Student: The target is a CMP/dCMP-type deaminase domain-containing protein.

Target sequence: METTDADLIKRAAEALNPQQLADGSWVADVGAAVEAGDGTVHTGASVGGYLSVCAEQSALSQMVSRTGPVLRRVVAVWADPDGGALHVLPPCGRCREFLRVLRQENLDAIVVLGPDHRTTLRELLPVHGWHAEQV

Starting nanobody, numbered sequentially along the chain: QVQLVESGGGLVQAGGSLRLSCAASGFTVSTYTMWWYRQAPGKEREWVAAISARDSRTWYADSVKGRFTISRDNAKNTVYLQMNSLKPEDTAVYYCNVLVITGGKPEGDYWGQGTQVTVSA

A model of the two together, with the target as the first chain:
């Protein structure tokens, strides 16, 4: 039984717990949710700072430890601290490659961009891999 | 303190229209995304429509696109769901929902009691 993309967005929001560290960086100001191939949902929050972890990486790590590396859907959110608005964020370049290197087939995973707006990782990462071209 | 009260449900023939209202108290409806969900007997609750904070962007489930319209009246602190071209498959209890966020963190996920919509063939 599948959750909607809107439900996945709300699950990602549950991971939000923003706290500012002593050096001014933030943790848990971005939340993410991933749906595994078996339909289970896993969440994670960002860790900012010198050795940062994106919320998507955090959620994916939970998924891997619990069910495995098969990704069906991913979403990340940030909430405006002043106004309460919830924003869906596309994954950054590091997160896009992180999702792909886990499994090439994750290029077919859905990236949720809004309650009725989605794309694939393939569309967001059309040129990928690190294979040298002799020139 | 946060309360959502749905109204406007009822019995209607297929092809008909209804307008649902969600009267909010304890917060301003333009501050947060407002959501409509529905739950048919024996099924899990499903998302129907949403309207964004401030800029009033709207989103719809595929099953209702082109037939339903979500809107907000800030003066009345009320969200509406205009339902046109109703089908028997739209029969459900309709719920208004808000996720209240303070300081970037969810503080509460609030639901109304729901309003029954029944669409006869």
């Amino acid at each position: 039984m599948e959750t909607t993309d809107a439900d996945l967005i709300k699950r990602a929001a549950e991971a939000l717990n923003p706290q500012q560290l002593a050096d001014g960086s933030w943790v848990a100001d971005v939340g993410a949710a991933v749906e595994a191939g078996d339909g289970t949902v896993h969440t994670g929050a960002s860790v900012g700072g010198y050795l940062s972890v994106c919320a998507e990486q955090s959620a994916l790590s939970q998924m891997v430890s619990r069910t495995g590396p098969v990704l069906r859907r991913v979403v990340a959110v940030w909430a405006d601290p002043d106004g309460g608005a919830l924003h869906v964020l596309p994954p950054c370049g590091r997160c896009r490659e992180f999702l792909r290197v886990l499994r090439q087939e994750n290029l077919d995973a859905i990236v949720v961009l809004g309650p009725d707006h989605r794309t694939t990782l393939r569309e967001l990462l059309p040129v990928h891999g690190w294979h040298a071209e002799q020139v | 303190q946060v309360q959502l009260v749905e109204s406007g449900g009822g019995l209607v023939q297929a092809g008909g229209s209804l307008r649902l209202s969600c009267a909010a108290s304890g917060f301003t409806v333009s501050t947060y995304t407002m959501w409509w969900y529905r739950q048919a007997p024996g099924k899990e609750r499903e998302w129907v429509a949403a309207i964004s904070a401030r800029d009033s962007r709207t989103w719809y489930a595929d099953s209702v696109k082109g037939r339903f319209t979500i809107s907000r009246d800030n003066a009345k602190n009320t969200v509406y769901l205009q339902m046109n071209s109703l089908k028997p498959e739209d029969t459900a209890v309709y719920y208004c929902n808000v996720l209240v966020i303070t300081g970037g963190k969810p503080e509460g996920d609030y639901w109304g009691q729901g309003t029954q919509v029944t669409v006869s063939a």

All structures and binding outcomes here are computed predictions, not measurements.

The nanobody's CDR3 residue Leu99 only grazes target Ala13. What does Leu99→Asn do to affinity?

Tutor: Predicted affinity falls sharply, and no reliable bound arrangement emerges. That light contact hardly explains the loss, though leucine may support the loop's shape. The starting design remains the parent.

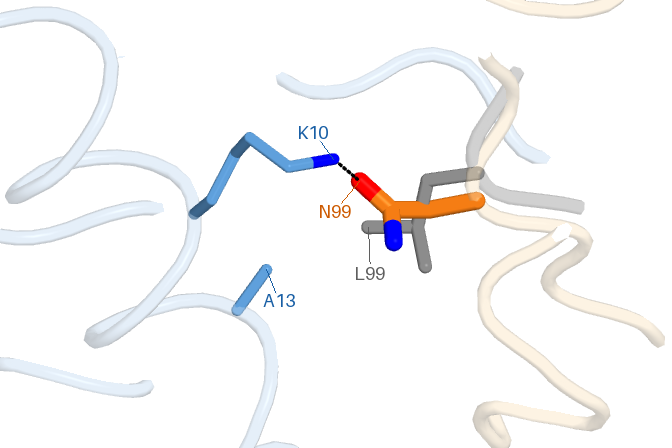
Leu99→Asn near target Lys10 and Ala13, with the old side chain gray, the new one orange and target residues blue. In every panel, a dashed line is a polar contact in that particular model; the text goes by what most predictions agree on, which may be fewer bonds.

Student: In CDR2, Thr58 has no steady target contact, while Asn97 in CDR3 hydrogen-bonds to target Lys10. How do Thr58→Ala and Asn97→Val together alter recognition?

Tutor: Predicted recognition worsens greatly, so neither is kept. Ala58 makes no steady contact either, and Val97 merely brushes target Lys10. Removing that lysine's polar partner is a plausible cause, but the two mutations cannot be separated.

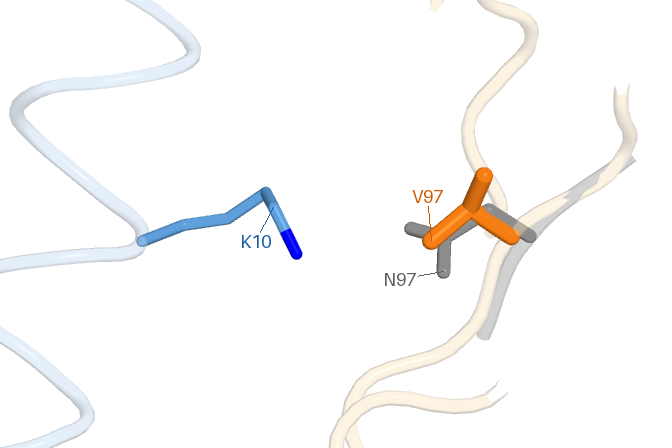
Asn97→Val beside target Lys10.

Student: Tyr32 in CDR1 rests on target Gly84, and Gly104 in CDR3 skims target Leu16, Pro18 and Ala79 through Pro81. Should Tyr32→Arg with Gly104→Gln go into affinity maturation?

Tutor: No, the pair is predicted to undermine binding. Arg32 hydrogen-bonds to the target's Gly83 backbone, and Gln104 to its Ala79 backbone, also packing against its Pro18 and Pro81. Losing aromatic packing or glycine's flexibility may outweigh those gains.

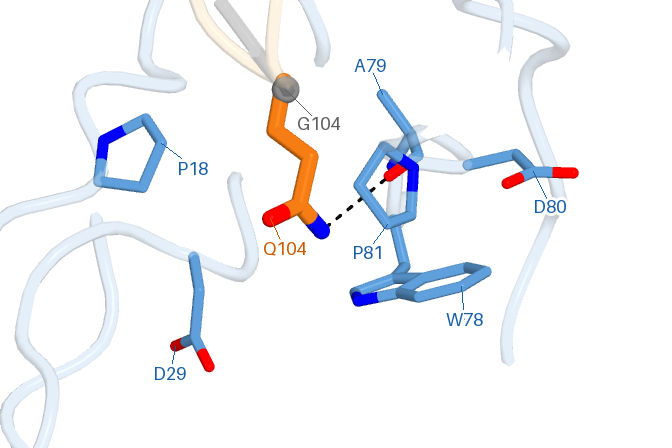
Gly104→Gln with target Pro18, Asp29 and Trp78 through Pro81.

Student: Arg54 in CDR2 forms a salt bridge with target Asp80. Predict the consequence of Arg54→Tyr for engagement.

Tutor: Stronger engagement is expected, and this variant becomes the parent. Tyr54 lies against target Ala85, and the binder's Tyr37 adds packing on target Asp7. A ring against a small nonpolar residue may be worth more here than a charge pair that competes with water.

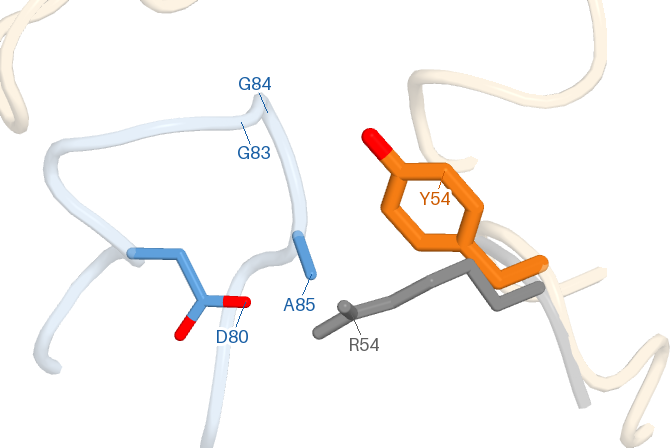
Arg54→Tyr with target Asp80, Gly83, Gly84 and Ala85.

Student: The binder's Gly104 still lightly touches the target around Pro18 and Pro81. Sort Gly104→Tyr: stronger binder, weaker binder or no change?

Tutor: A much weaker predicted binder, so glycine stays. Tyr104 contacts target Pro18 and Trp78 through Pro81, but the binder's Ile101 leaves target Leu86 and its Pro106 leaves target Ala13. A bulky side chain here probably distorts CDR3, which would fit the glutamine variant too.

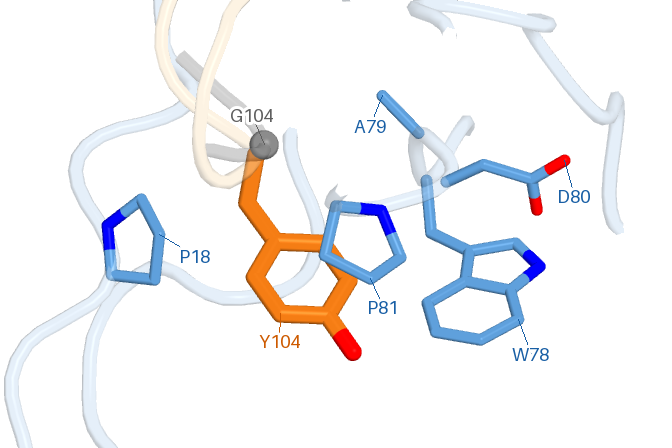
Gly104→Tyr with target Pro18 and Trp78 through Pro81.

Student: Lys105 in CDR3 packs against target Asn17 and hydrogen-bonds to it. Evaluate the effect of Lys105→Arg on affinity.

Tutor: No discernible effect is predicted, and the parent keeps lysine. Arginine makes both contacts, presumably because it is also a long, positive hydrogen-bond donor.

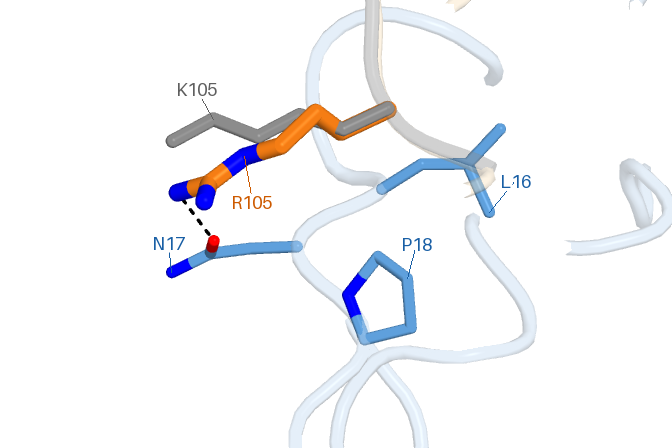
Lys105→Arg beside target Leu16, Asn17 and Pro18.

Student: Trp59 in CDR2 sits against target Pro115 and Asp116. How does Trp59→Arg alter recognition?

Tutor: Modelled recognition is essentially unchanged, so the parent stands. Arg59 covers the same two residues, although the binder's Lys65 loses its salt bridge to target Asp116. This patch apparently does not require tryptophan's large ring.

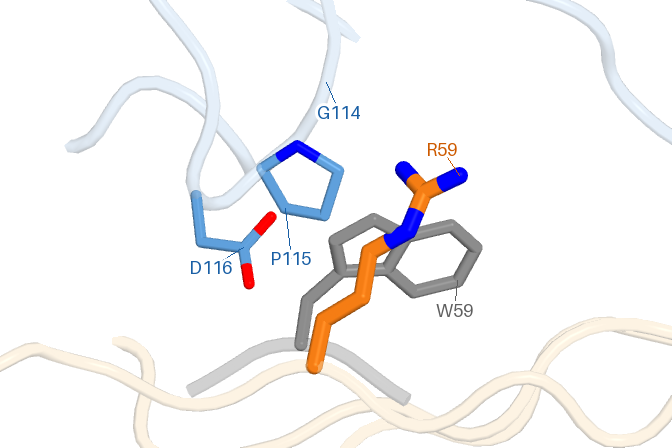
Trp59→Arg beside target Gly114, Pro115 and Asp116.

Student: Back to the binder's Asn97, with its hydrogen bond to target Lys10. Does Asn97→Lys belong in affinity maturation?

Tutor: No, it is predicted to damage binding severely, and the variant has no dependable docked position. It would replace a hydrogen-bond acceptor with a positive charge beside target Lys10, so repulsion is a likely cause.

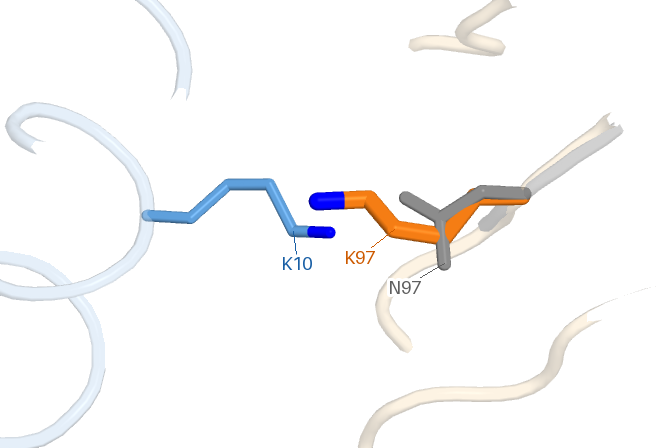
Asn97→Lys near target Lys10, with the variant laid onto the parent's pose.

Student: Asp109 in CDR3 makes a salt bridge with that same target lysine. What do you predict for engagement with Asp109→Ile?

Tutor: Far weaker engagement is expected, so aspartate is retained. No convincing complex emerges. Isoleucine cannot balance the lysine's charge, which suggests this salt bridge matters more than the one given up at binder position 54.

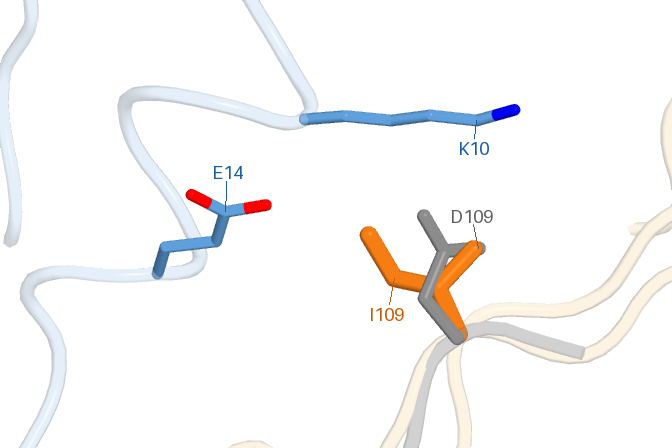
Asp109→Ile with target Lys10 and Glu14.

Student: Pro106 in CDR3 contacts target Ala13, Glu14 and Leu16. Is Pro106→Phe a stronger binder, a weaker one or no different?

Tutor: A stronger binder by prediction, and the new parent. Phe106 lies on Ala13 and Glu14 of the target's helix and forms a backbone-to-backbone hydrogen bond with target Leu16. The binder's Tyr37 and Leu99 gain packing on target Lys10, while its Lys105 loses the hydrogen bond to target Asn17. The larger hydrophobic surface may help, as may releasing proline's backbone constraint.

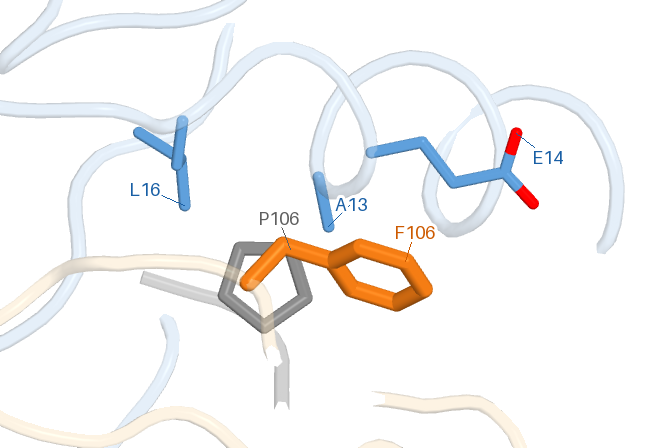
Pro106→Phe with target Ala13, Glu14 and Leu16.

Student: The binder's Lys105 now leans on target Asn17 and Pro18. Evaluate Lys105→Ile for affinity.

Tutor: Computed affinity decreases, so lysine stays. Ile105 keeps target Pro18 but loses Asn17. Since arginine is tolerated, a long side chain with a polar tip seems to suit this loop better than a branched hydrocarbon.

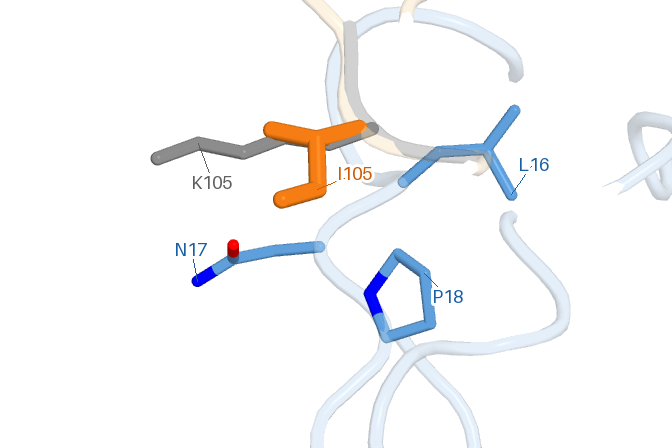
Lys105→Ile beside target Leu16, Asn17 and Pro18.

Student: The binder's Asp109 pairs with target Lys10 but also sits near the like-charged target Glu14. How does Asp109→Tyr change recognition?

Tutor: Predicted recognition is far worse, with no trustworthy binding geometry, and the mutation is dropped. As with isoleucine, any relief from repulsion seems too small to repay the lost salt bridge.

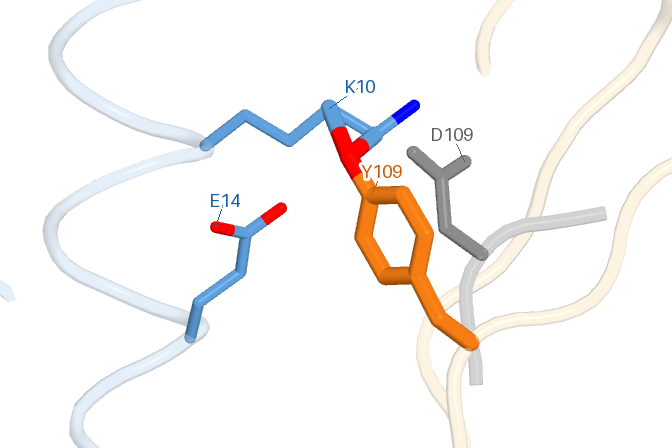
Asp109→Tyr with target Lys10 and Glu14.

Student: The binder's Trp59 still covers target Pro115 and Asp116, and its Asn97 hydrogen-bonds to target Lys10. Should Trp59→Tyr and Asn97→Thr go into affinity maturation together?

Tutor: Yes, they are predicted to boost binding, and this variant becomes the parent. Tyr59 preserves the packing and Thr97 the hydrogen bond. The binder's Asp109 now also packs against target Lys10 and no longer sits close to target Glu14. Threonine resembles valine in shape but carries a hydroxyl, consistent with a need for a hydrogen-bond acceptor, though neither mutation can take the credit alone.

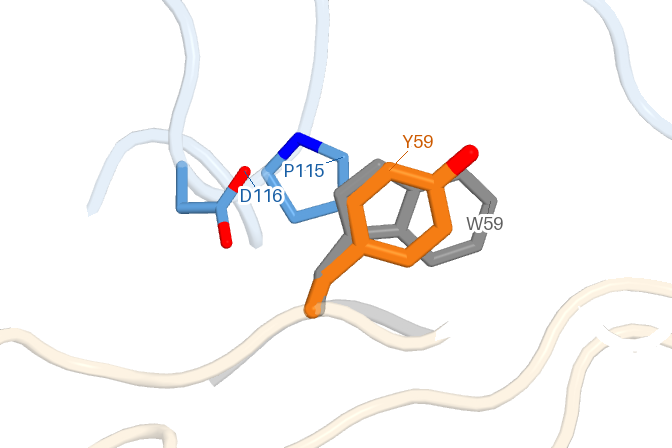
Trp59→Tyr beside target Pro115 and Asp116.

Student: The binder's Phe106 rests on target Ala13 and Glu14 and bonds to the target's Leu16 backbone. Predict engagement after Phe106→Asp.

Tutor: Much weaker engagement is expected, so phenylalanine remains. Asp106 finds no lasting contact, and even the binder's framework Tyr60 loses its backbone hydrogen bond to target Asp116. Aspartate probably sacrifices hydrophobic packing while being repelled by target Glu14.

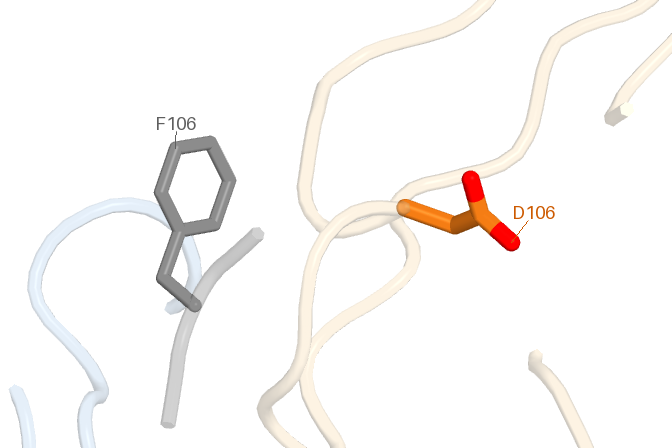
Phe106→Asp, with the parent laid onto the variant's pose.

Student: Starting from those same Phe106 contacts, where does Phe106→Leu fall: stronger, weaker or no change?

Tutor: No appreciable change in predicted binding, so the parent is kept. Leu106 still packs against target Ala13 and Glu14 but lacks the backbone bond to target Leu16. Hydrophobic coverage therefore seems to matter more than that bond or an aromatic ring.

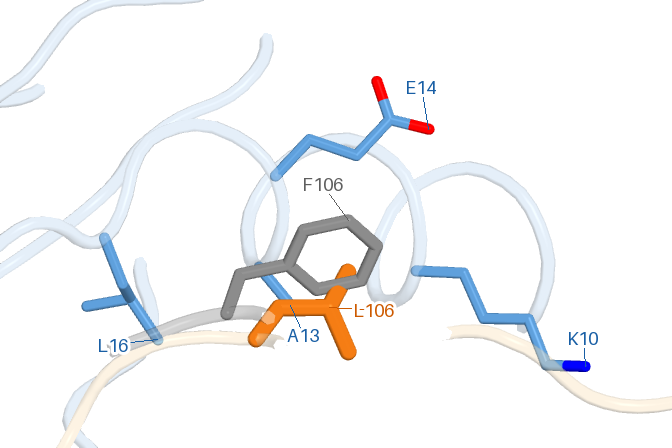
Phe106→Leu with target Lys10, Ala13, Glu14 and Leu16.

Student: Which design is best overall?

Tutor: The one carrying Arg54→Tyr, Trp59→Tyr, Asn97→Thr and Pro106→Phe. It is predicted to bind far better than the starting nanobody, with a confidently modelled interface.

Its sequence: QVQLVESGGGLVQAGGSLRLSCAASGFTVSTYTMWWYRQAPGKEREWVAAISAYDSRTYYADSVKGRFTISRDNAKNTVYLQMNSLKPEDTAVYYCTVLVITGGKFEGDYWGQGTQVTVSA

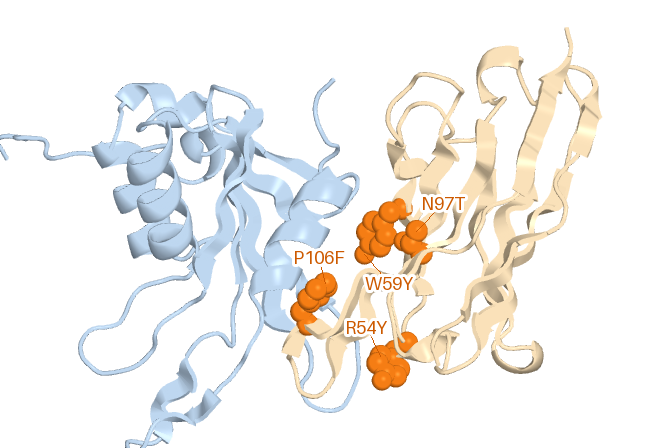
The final complex, with the target pale blue, the binder pale orange and side chains that differ from the start as orange spheres.

Student: What does this target want from a binder?

Tutor: The predictions favor surrounding target Lys10 with a negative charge at binder position 109, a small neutral hydrogen-bond acceptor at 97, and packing from the binder's Trp35, Tyr37 and Leu99. They also favor phenylalanine or leucine at 106 against the target helix, tyrosine at 54 against target Ala85, and lysine or arginine at 105 beside target Asn17. Target Pro115 and Asp116 meet the binder's framework Trp47 and its position 59, which tolerates several large side chains.

In the binder, they disfavor a positive charge at 97, hydrophobic replacements for Asp109, aspartate at 106, isoleucine at 105 and asparagine at 99. Gly104 appears best left alone, even though larger residues there touch more of the target.